# Reviewing an antibody Fv against an enterobacterial DUF192 protein

## The starting design and how it sits

The target is a DUF192 domain-containing protein from Enterobacterales, and the binder is an antibody Fv with a heavy chain (H:) and a light chain (L:). Every structure here is a model, and every change in binding is a computed prediction that nobody has measured. Residues are numbered sequentially along each chain as shown, not by an antibody scheme.

Target sequence: MKKTLLSLTLLATTCQASAQPCTVIFENGQLITLPAAVTQADQVKGLSGDNHNTGLILAWNTAEPRAVWMKNTPNPLTAAFISANGVIQSVQDMQPNSDTAHSSLHPTIAIIEMRTEKFKQFKLSKGDKVISSQCFPLK

Starting design, VH then VL: VH: QVHLQQSGAELMKPGASVKISCKATGYTLADHLMEWVKQRPGHGLEWLGEILPAAGYIHYNEKFKGKATFTTDTSSNTAYMQLSSLTSEDSAVYYCSRIDGSTGIDYWGQGTSVTVSS VL: DIVMTQATPSIPVTPGESVSISCRSNKSLVDDDGSIYLYWFLQRPGQSPRLLIFRNSDRASGVPDRFSGSGSGTAFTLRISRVEAADVGIYFCLQDYNFTETFGAGTKLELK

In silico complex, binder last:
């Protein structure tokens, strides 16, 4: 029993493996599973230098003004900014390695970042709505 | 047209604080990453850190944590860097800069000389 | 921290010569995608620094093609073919691999 609790304690320290999978389900039936970045360090890192992941979900517990950047990020990405009610408020294409911030239009609970080519396959746009998420709350 | 204009030279006493300004024209300062750099004679360039105001992102060089503080005023499109508890080691020229890694275009302020008298 | 070393503090040159300036890191600067976040700056006397090379080998806007950057891993070189008098100044390398930026100590290019 105590050894099992030590194992659970080790699982609780999985915050060092903060890129846990997160599945997001949209009202239109699209399903996206990507690593989640929930710590500031993972969010700052983003997809910088990453050849293995084609996308990342930046997630928070509260909706606030947010921005993302493309520092040291060589692949074109598209960001979908998600409001607390699950609605995509904006979709922004981001230039590789740009110093330009891409800011939310409204308070944002999550941002789905994905290789632009891959994002197109989901046919998502402003107004599409998340109905379920494993890594951020919905209002 | 993009230009970074820094405040003038400062002559300071040990233990005081100083606040250096960097006014941006030709772009919206809050939307772009800004770097702060220190240059002492004989010590080359040292990175103090960077700020991206729109993201609420500030990253200090650990060596300068507690020494340097970055702020911005979006209404005046001006960045600030404050140095606290000044010593002779803080006597230097300080630069603000913006470097776009996608275009290879950089912008630098003209530098602000801070002299801490003994 | 990543330490950047420019072992040569000064290089005397005659206009028209070619010169190479070296920079080394104590850790590899090559990212998993092959990107290299190494930068070269020139600071002419009395001026602010100016970007010459970004991402190891890309020339900054307005920089002549006689400047070129190369290298990989931990060893990097800025080559200046046919040096001009206006090239006098201090050359710094900078790494931004891990978002904590560090400069080399600089290499001064001086006329003989």
């Amino acid at each position: 029993m105590k050894k099992t609790l030590l194992s659970l304690t080790l699982l609780a320290t999985t915050c060092q493996a903060s890129a846990q999978p997160c599945t997001v389900i949209f009202e239109n039936g699209q399903l996206i599973t990507l690593p989640a970045a929930v710590t500031q360090a993972d969010q700052v890192k983003g997809l910088s230098g990453d050849n293995h992941n084609t996308g990342l979900i930046l997630a928070w517990n509260t909706a606030e003004p947010r921005a993302v950047w493309m520092k040291n990020t060589p692949n074109p990405l598209t960001a979908a900014f998600i409001s607390a009610n699950g609605v995509i408020q904006s979709v922004q294409d981001m230039q590789p390695n740009s110093d330009t911030a891409h800011s939310s239009l409204h308070p944002t609970i999550a941002i789905i970042e994905m290789r632009t080519e891959k994002f197109k396959q989901f046919k998502l746009s402003k107004g599409d709505k998340v109905i379920s998420s494993q890594c951020f709350p919905l209002k | 047209q993009v230009h970074l204009q820094q405040s003038g030279a400062e002559l300071m006493k040990p233990g005081a604080s100083v606040k250096i300004s960097c006014k941006a024209t030709g772009y919206t300062l809050a939307d772009h990453l800004m770097e702060w750099v220190k240059q002492r004679p004989g010590h080359g360039l040292e990175w103090l850190g960077e700020i991206l105001p729109a993201a609420g992102y500030i990253h200090y060089n650990e060596k300068f944590k507690g020494k340097a503080t970055f702020t911005t005023d979006t209404s005046s499109n001006t960045a600030y860097m404050q140095l606290s508890s000044l010593t002779s080691e803080d006597s230097a020229v300080y630069y603000c800069s913006r470097i776009d890694g996608s275009t290879g275009i950089d912008y630098w302020g003209q530098g602000t000389s801070v002299t801490v008298s003994s | 921290d990543i330490v950047m070393t420019q072992a040569t503090p000064s290089i005397p040159v005659t206009p028209g010569e070619s010169v190479s300036i070296s920079c080394r890191s104590n850790k590899s600067l090559v990212d998993d995608d092959g990107s290299i976040y190494l930068y070269w700056f020139l600071q002419r006397p009395g001026q602010s620094p100016r970007l010459l090379i970004f991402r190891n080998s890309d020339r900054a806007s307005g920089v002549p093609d006689r400047f070129s950057g190369s290298g990989s891993g931990t060893a990097f070189t800025l080559r200046i073919s046919r040096v001009e008098a206006a090239d006098v100044g201090i050359y710094f390398c900078l790494q931004d691999y891990n978002f904590t930026e560090t400069f080399g100590a600089g290499t001064k290019l001086e006329l003989k």

The modelled site is mostly loops, with target Trp69 and Lys71 near its centre. H:Leu33 and H:Leu52 pack on Trp69, and H:Tyr57 covers Trp69 and Val44. Three acids, H:Glu50, L:Asp96 and L:Glu101, form salt bridges with Lys71, while L:Phe99 lies against Lys71 and Asn72. On one side, the heavy chain's CDR-H3 meets target residues 97 to 99, where H:Arg98 pairs with Asp99. On another, CDR-L1 reaches Gly49, Asn51, Asn72 and Pro74.

## 1. H:Ser102 to His and L:Asp33 to Asn

H:Ser102, in CDR-H3, packs on target Asn97 and Ser98 and shares a backbone-to-backbone hydrogen bond with Asn97. L:Asp33, in CDR-L1, packs on Gly49, Asn51 and Pro74. This round replaces both.

The double mutant is superior by the score and becomes the best design so far. H:His102 keeps the backbone bond, packs on Gln95, Pro96 and Ser98, and adds a side-chain hydrogen bond to the backbone of Pro96. L:Asn33 bonds through its side chain to the backbone of Asp50 and to Asn75. Losing a negative charge beside Asp50 probably helps, though the two mutations are not separated.

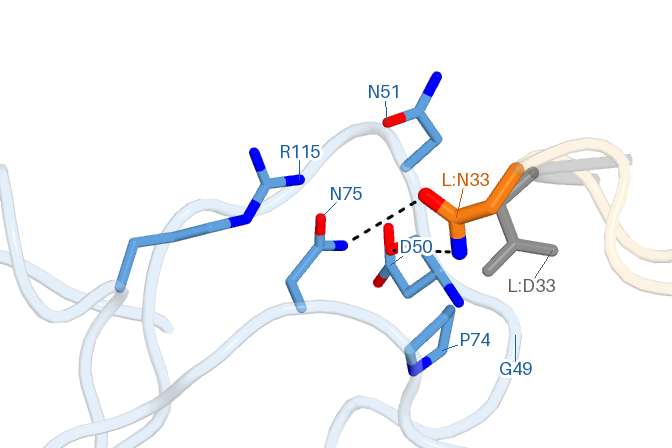
L:Asp33 to Asn, with target residues Gly49, Asp50, Asn51, Pro74, Asn75 and Arg115; the old side chain is gray, the new one orange and the target blue. In every panel, a dashed line is a polar contact in that particular model; the text follows the consensus of the predictions, so the two can differ.

## 2. H:Ala55 to Pro and L:Phe99 to Leu

H:Ala55, in CDR-H2, makes a small contact with target Ala67. L:Phe99, in CDR-L3, now packs across Val44, Lys45, Ser48, Lys71 and Asn72. The round tries proline at the first position and leucine at the second.

Computed binding goes down, and the best design so far stays in place. H:Pro55 still touches Ala67, but L:Leu99 holds no lasting contact with the target. Leucine is smaller than phenylalanine and has no aromatic ring, which may be why it cannot cover the same surface.

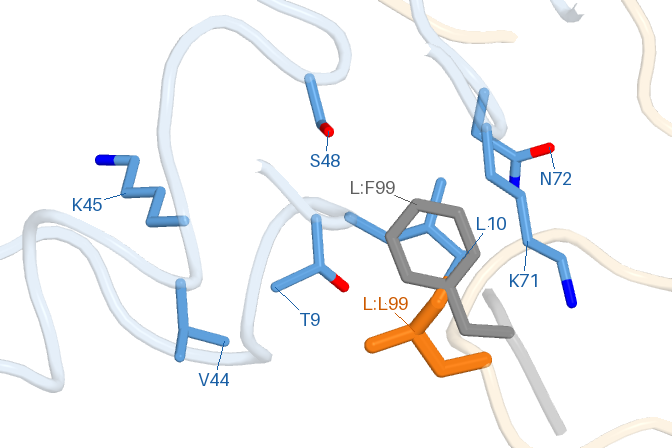
L:Phe99 to Leu, with target residues Thr9, Leu10, Val44, Lys45, Ser48, Lys71 and Asn72.

## 3. H:Asp100 to Ile and L:Asp32 to Leu

H:Asp100, in CDR-H3, packs on target Asp99 despite the like charges. L:Asp32, in CDR-L1, pairs backbone to backbone with Gly49. Both acids give way to greasy side chains.

The score records a large predicted loss, so the mutations are not carried forward. The model does not settle on a trustworthy placement for this variant, so there are no new contacts to read. Relieving the like-charge pair might have been expected to help; the contacts do not explain why it doesn't here.

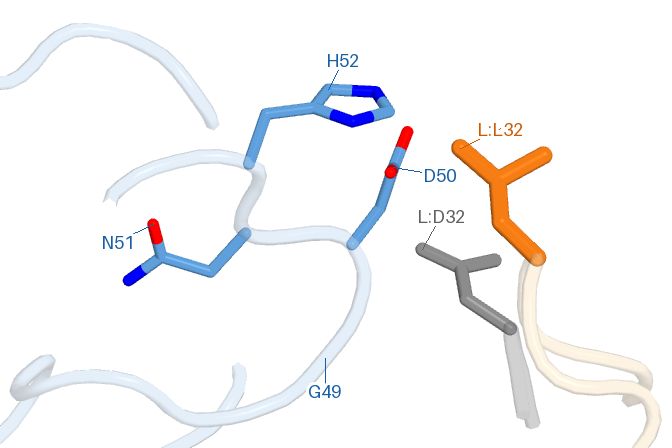
L:Asp32 to Leu, with target residues Gly49, Asp50, Asn51 and His52.

## 4. H:Leu52 to Asp and L:Tyr37 to Phe

H:Leu52, in CDR-H2, packs on target Trp69 and Ala101. L:Tyr37, in CDR-L1, packs on Asn72 and hydrogen-bonds through its side chain to that residue's backbone. The first mutation puts a charge where there was a greasy side chain; the second removes only a hydroxyl.

By the score this pair is far inferior, and the best design so far is unchanged. The variant has no reliable modelled pose. A charged aspartate is likely a poor partner for the face of Trp69, but the round cannot say how much the lost hydroxyl contributes.

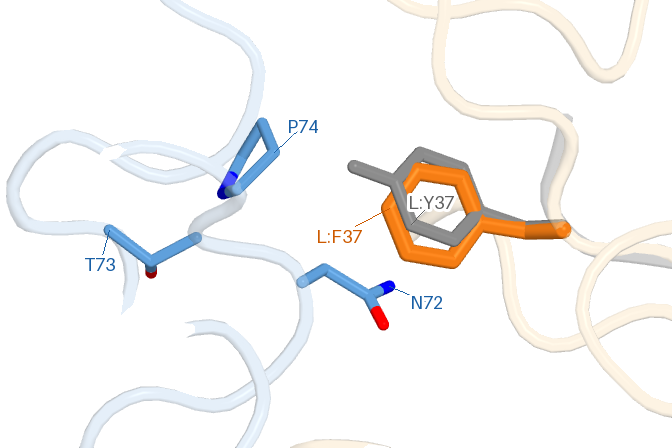
L:Tyr37 to Phe, laid onto the earlier design's pose, with target residues Asn72, Thr73 and Pro74.

## 5. H:Ala55 to Met and L:Asp32 to Ser

Both positions return with new residues. H:Ala55 still touches only target Ala67, and L:Asp32 still has its backbone pairing with Gly49.

Computed binding goes up, and this version becomes the best design so far. H:Met55 packs on Ala67, Val68 and Trp69, while the side chain of L:Ser32 bonds to the backbone of Gly49. Elsewhere, H:His32 gains a hydrogen bond to Thr100 and L:Asn33 loses its bond to Asn75. The longer, greasy methionine plausibly accounts for the wider packing, but the gain belongs to the pair.

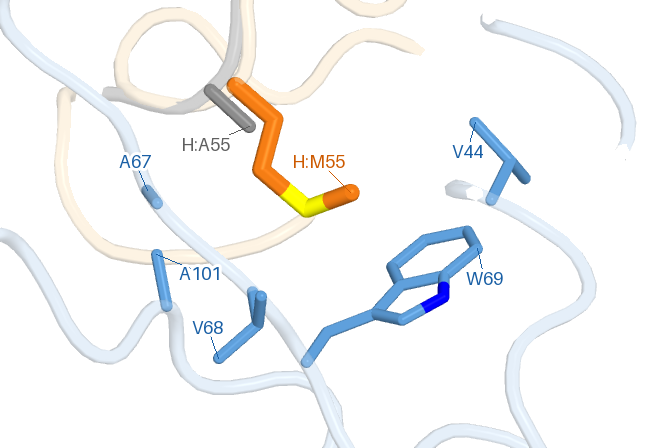
H:Ala55 to Met, with target residues Val44, Ala67, Val68, Trp69 and Ala101.

## 6. H:Leu33 to Ile and H:Tyr57 to Ile

H:Leu33, in CDR-H1, packs on target Trp69, Lys71 and Asp99. H:Tyr57, in CDR-H2, packs on Val44 and Trp69. Isoleucine takes both places.

The result is a predicted loss, and neither mutation is kept. Yet both isoleucines touch the same residues as before, and H:Glu35 even gains a salt bridge with Lys71. L:Phe99 does lose its packing on Asn72. The contact list does not account for the drop; a smaller, non-aromatic side chain in place of H:Tyr57 is one possible cause.

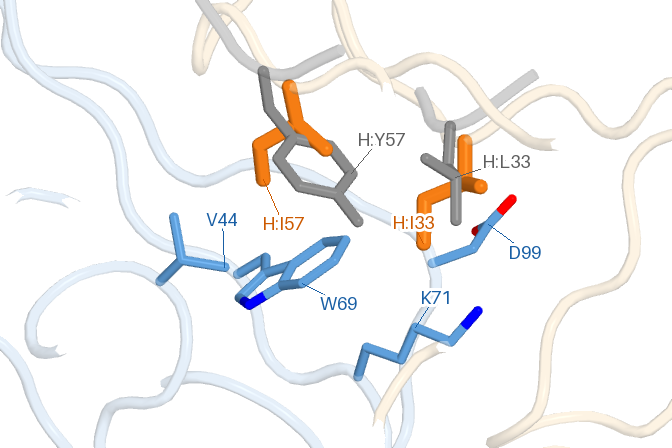
H:Leu33 to Ile and H:Tyr57 to Ile, with target residues Val44, Trp69, Lys71 and Asp99.

## 7. H:Gly56 to Arg

H:Gly56, in CDR-H2, has no side chain to offer; its backbone hydrogen-bonds to target Gln40. Arginine is the only mutation in this round.

It is superior by the score and is carried forward as the best design so far. H:Arg56 retains the backbone bond to Gln40, and its side chain adds a hydrogen bond to the backbone of Pro65. The likely reason is simply that a long polar side chain reaches a partner glycine could not.

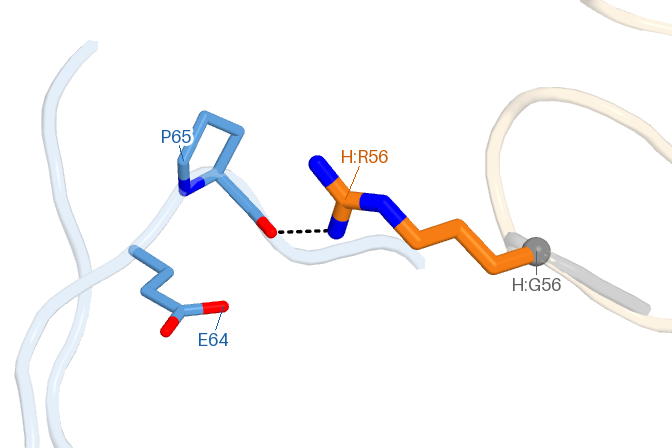
H:Gly56 to Arg, with target residues Glu64 and Pro65.

## 8. L:Phe99 to Gln

L:Phe99 now packs on target Val44, Trp69, Lys71 and Asn72. Here glutamine replaces it, with nothing else altered.

The predicted loss is large, and the best design so far keeps its phenylalanine. L:Gln99 retains only a marginal contact with Val44, although H:His32 gains a hydrogen bond to Asp99. A polar side chain without a ring probably cannot replace the packing of phenylalanine.

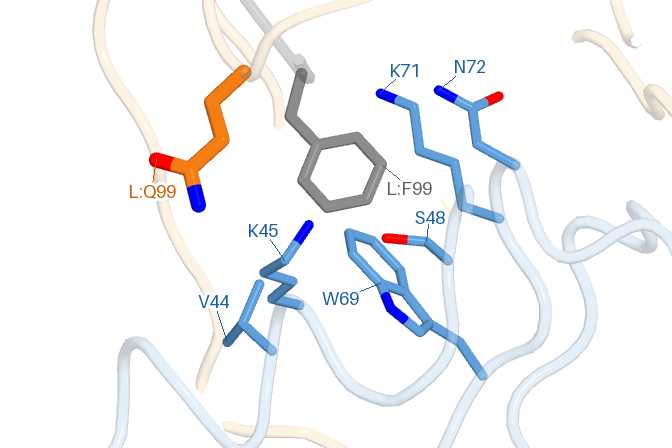
L:Phe99 to Gln, with target residues Val44, Lys45, Ser48, Trp69, Lys71 and Asn72.

## 9. H:Asp31 to Val and L:Phe99 to Tyr

H:Asp31, in CDR-H1, meets target Ala101 through a backbone-to-backbone hydrogen bond. L:Phe99 has the packing described in the previous round. Valine and tyrosine are tried together.

This version is inferior by the score and is set aside. H:Val31 keeps its backbone bond. L:Tyr99 gains a hydrogen bond to Ser48 and still packs on Trp69 and Lys71, but gives up Val44 and Asn72. The added hydroxyl may cost more in packing than its bond returns, though H:Val31 could also contribute.

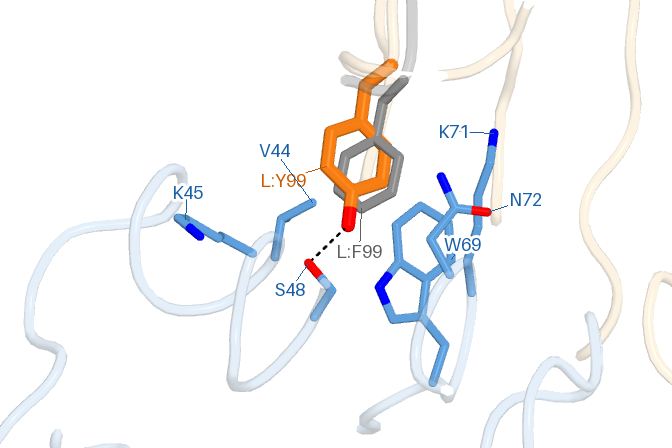
L:Phe99 to Tyr, with target residues Val44, Lys45, Ser48, Trp69, Lys71 and Asn72.

## 10. L:Ser32 to Ile

L:Ser32 uses its side chain to bond the backbone of target Gly49 and its own backbone to bond Asn51. Isoleucine is tried alone.

Computed binding is essentially level, so the serine stays. L:Ile32 packs on Asp50, Asn51 and His52, and its backbone bonds to Asp50 instead. L:Tyr97 gains a hydrogen bond to Asp50, while L:Asn33 loses its packing on Asn51. New greasy contact appears to offset the lost polar one.

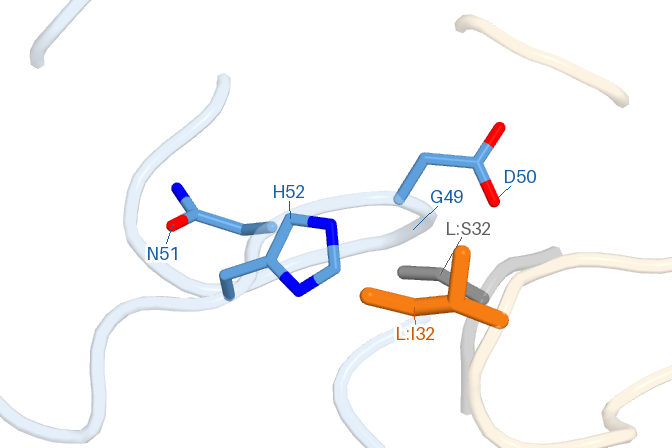
L:Ser32 to Ile, with target residues Gly49, Asp50, Asn51 and His52.

## 11. H:Arg98 to Ser and L:Tyr37 to Arg

H:Arg98, in CDR-H3, forms a salt bridge with target Asp99. L:Tyr37 still packs on Asn72 and bonds to its backbone. Both are replaced.

The score falls a long way, and the best design so far stands. No dependable pose emerges, so the new contacts are unknown. Serine has no charge with which to answer Asp99, a likely part of the loss, but L:Arg37 may share the blame.

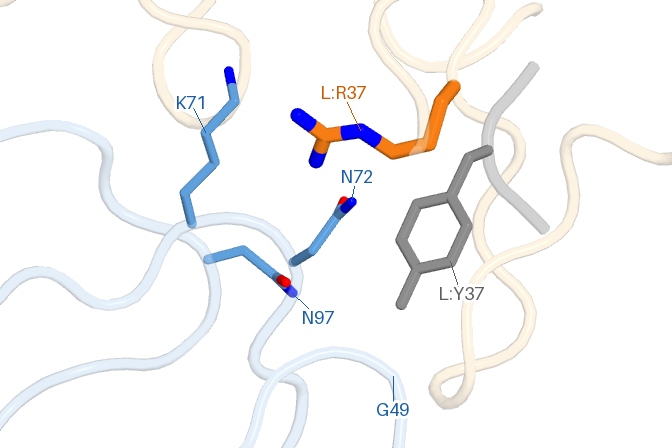
L:Tyr37 to Arg, with target residues Gly49, Lys71, Asn72 and Asn97.

## 12. H:Met55 to Ala and H:His102 to Asn

H:Met55 packs on target Ala67, Val68 and Trp69. H:His102 packs on Gln95, Pro96 and Ser98 and holds its two backbone-directed bonds, to Pro96 and Asn97. The first mutation restores the starting residue; the second brings in a smaller polar one.

Together they are far inferior by the score, and neither is adopted. H:Ala55 has only a slight contact with Ala67. H:Asn102 keeps both hydrogen bonds but loses Gln95. L:Phe99 also gives up Val44 and Asn72. Lost side-chain bulk is the probable common thread.

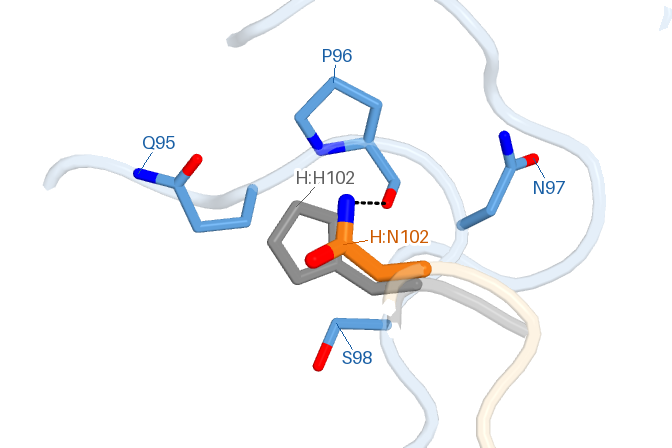
H:His102 to Asn, with target residues Gln95, Pro96, Asn97 and Ser98.

## 13. H:Tyr57 to Asn and H:Arg98 to Pro

H:Tyr57 packs on target Val44 and Trp69, and H:Arg98 holds its salt bridge with Asp99. Asparagine and proline replace them.

A steep predicted loss follows, and the best design so far is unchanged. Again the modelled placement is too uncertain to read. The pair removes an aromatic ring and a positive charge at once, and either could matter.

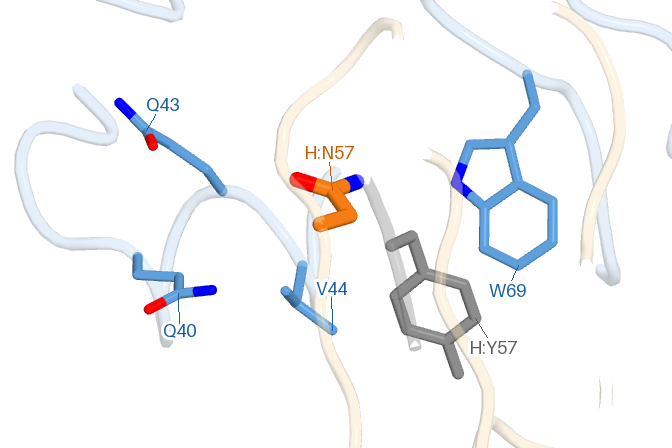
H:Tyr57 to Asn, with target residues Gln40, Gln43, Val44 and Trp69.

## 14. H:Asp100 to Asn

H:Asp100 packs on target Asp99 and hydrogen-bonds through its side chain to that residue's backbone, with the two like charges close together. Asparagine removes the binder's charge and changes little in size.

Computed binding goes down, and the aspartate remains. H:Asn100 still packs on Asp99 and now bonds to its side chain rather than its backbone. Easing the like-charge contact brings no predicted benefit, and the contacts alone do not show why.

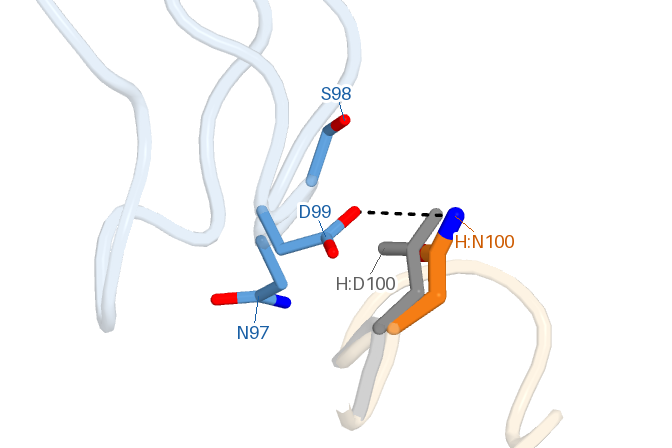
H:Asp100 to Asn, with target residues Asn97, Ser98 and Asp99.

## The best design overall

The best design is the one from round 7, carrying H:Ala55 to Met, H:Gly56 to Arg, H:Ser102 to His, L:Asp32 to Ser and L:Asp33 to Asn. It is far superior to the starting design by the score, and its interface is modelled with confidence.

Final design, VH then VL: VH: QVHLQQSGAELMKPGASVKISCKATGYTLADHLMEWVKQRPGHGLEWLGEILPAMRYIHYNEKFKGKATFTTDTSSNTAYMQLSSLTSEDSAVYYCSRIDGHTGIDYWGQGTSVTVSS VL: DIVMTQATPSIPVTPGESVSISCRSNKSLVDSNGSIYLYWFLQRPGQSPRLLIFRNSDRASGVPDRFSGSGSGTAFTLRISRVEAADVGIYFCLQDYNFTETFGAGTKLELK

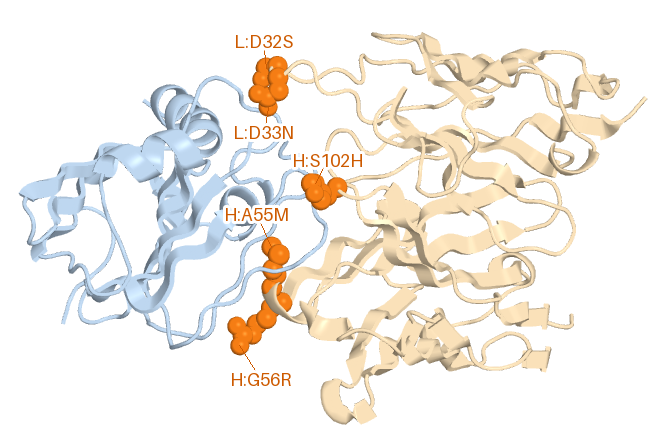
The whole final complex, with the target pale blue, the binder pale orange and the side chains that differ from the start shown as orange spheres.

## What this target wants from a binder

The predictions favor an aromatic, greasy cover over target Val44, Trp69 and Lys71. L:Phe99 is the clearest case: glutamine alone costs a great deal, and leucine and tyrosine both sit in losing pairs. H:Tyr57 and H:Leu52 seem to belong to the same cover, though their replacements were only tested alongside other mutations.

At H:55, a long greasy side chain is favored over alanine, with support from two paired rounds. At H:56, arginine reaching the backbone of Pro65 is a gain seen in isolation. At H:102, histidine suits the loop around Pro96, again on paired evidence.

Near Asp99, keep H:Arg98 for its opposite charge; both rounds that remove it lose heavily, but each carries a second mutation. Keep H:Asp100 too, despite its like charge, since even asparagine is predicted to be worse. The acids around Lys71 make sense as charge partners, but they were never varied.

In CDR-L1, asparagine at L:33 looks suitable beside Asp50, L:32 accepts serine or isoleucine about equally, and L:Tyr37 is best left alone, though its own share is unproven. Above all, avoid trimming or adding polarity to the side chains that cover Trp69.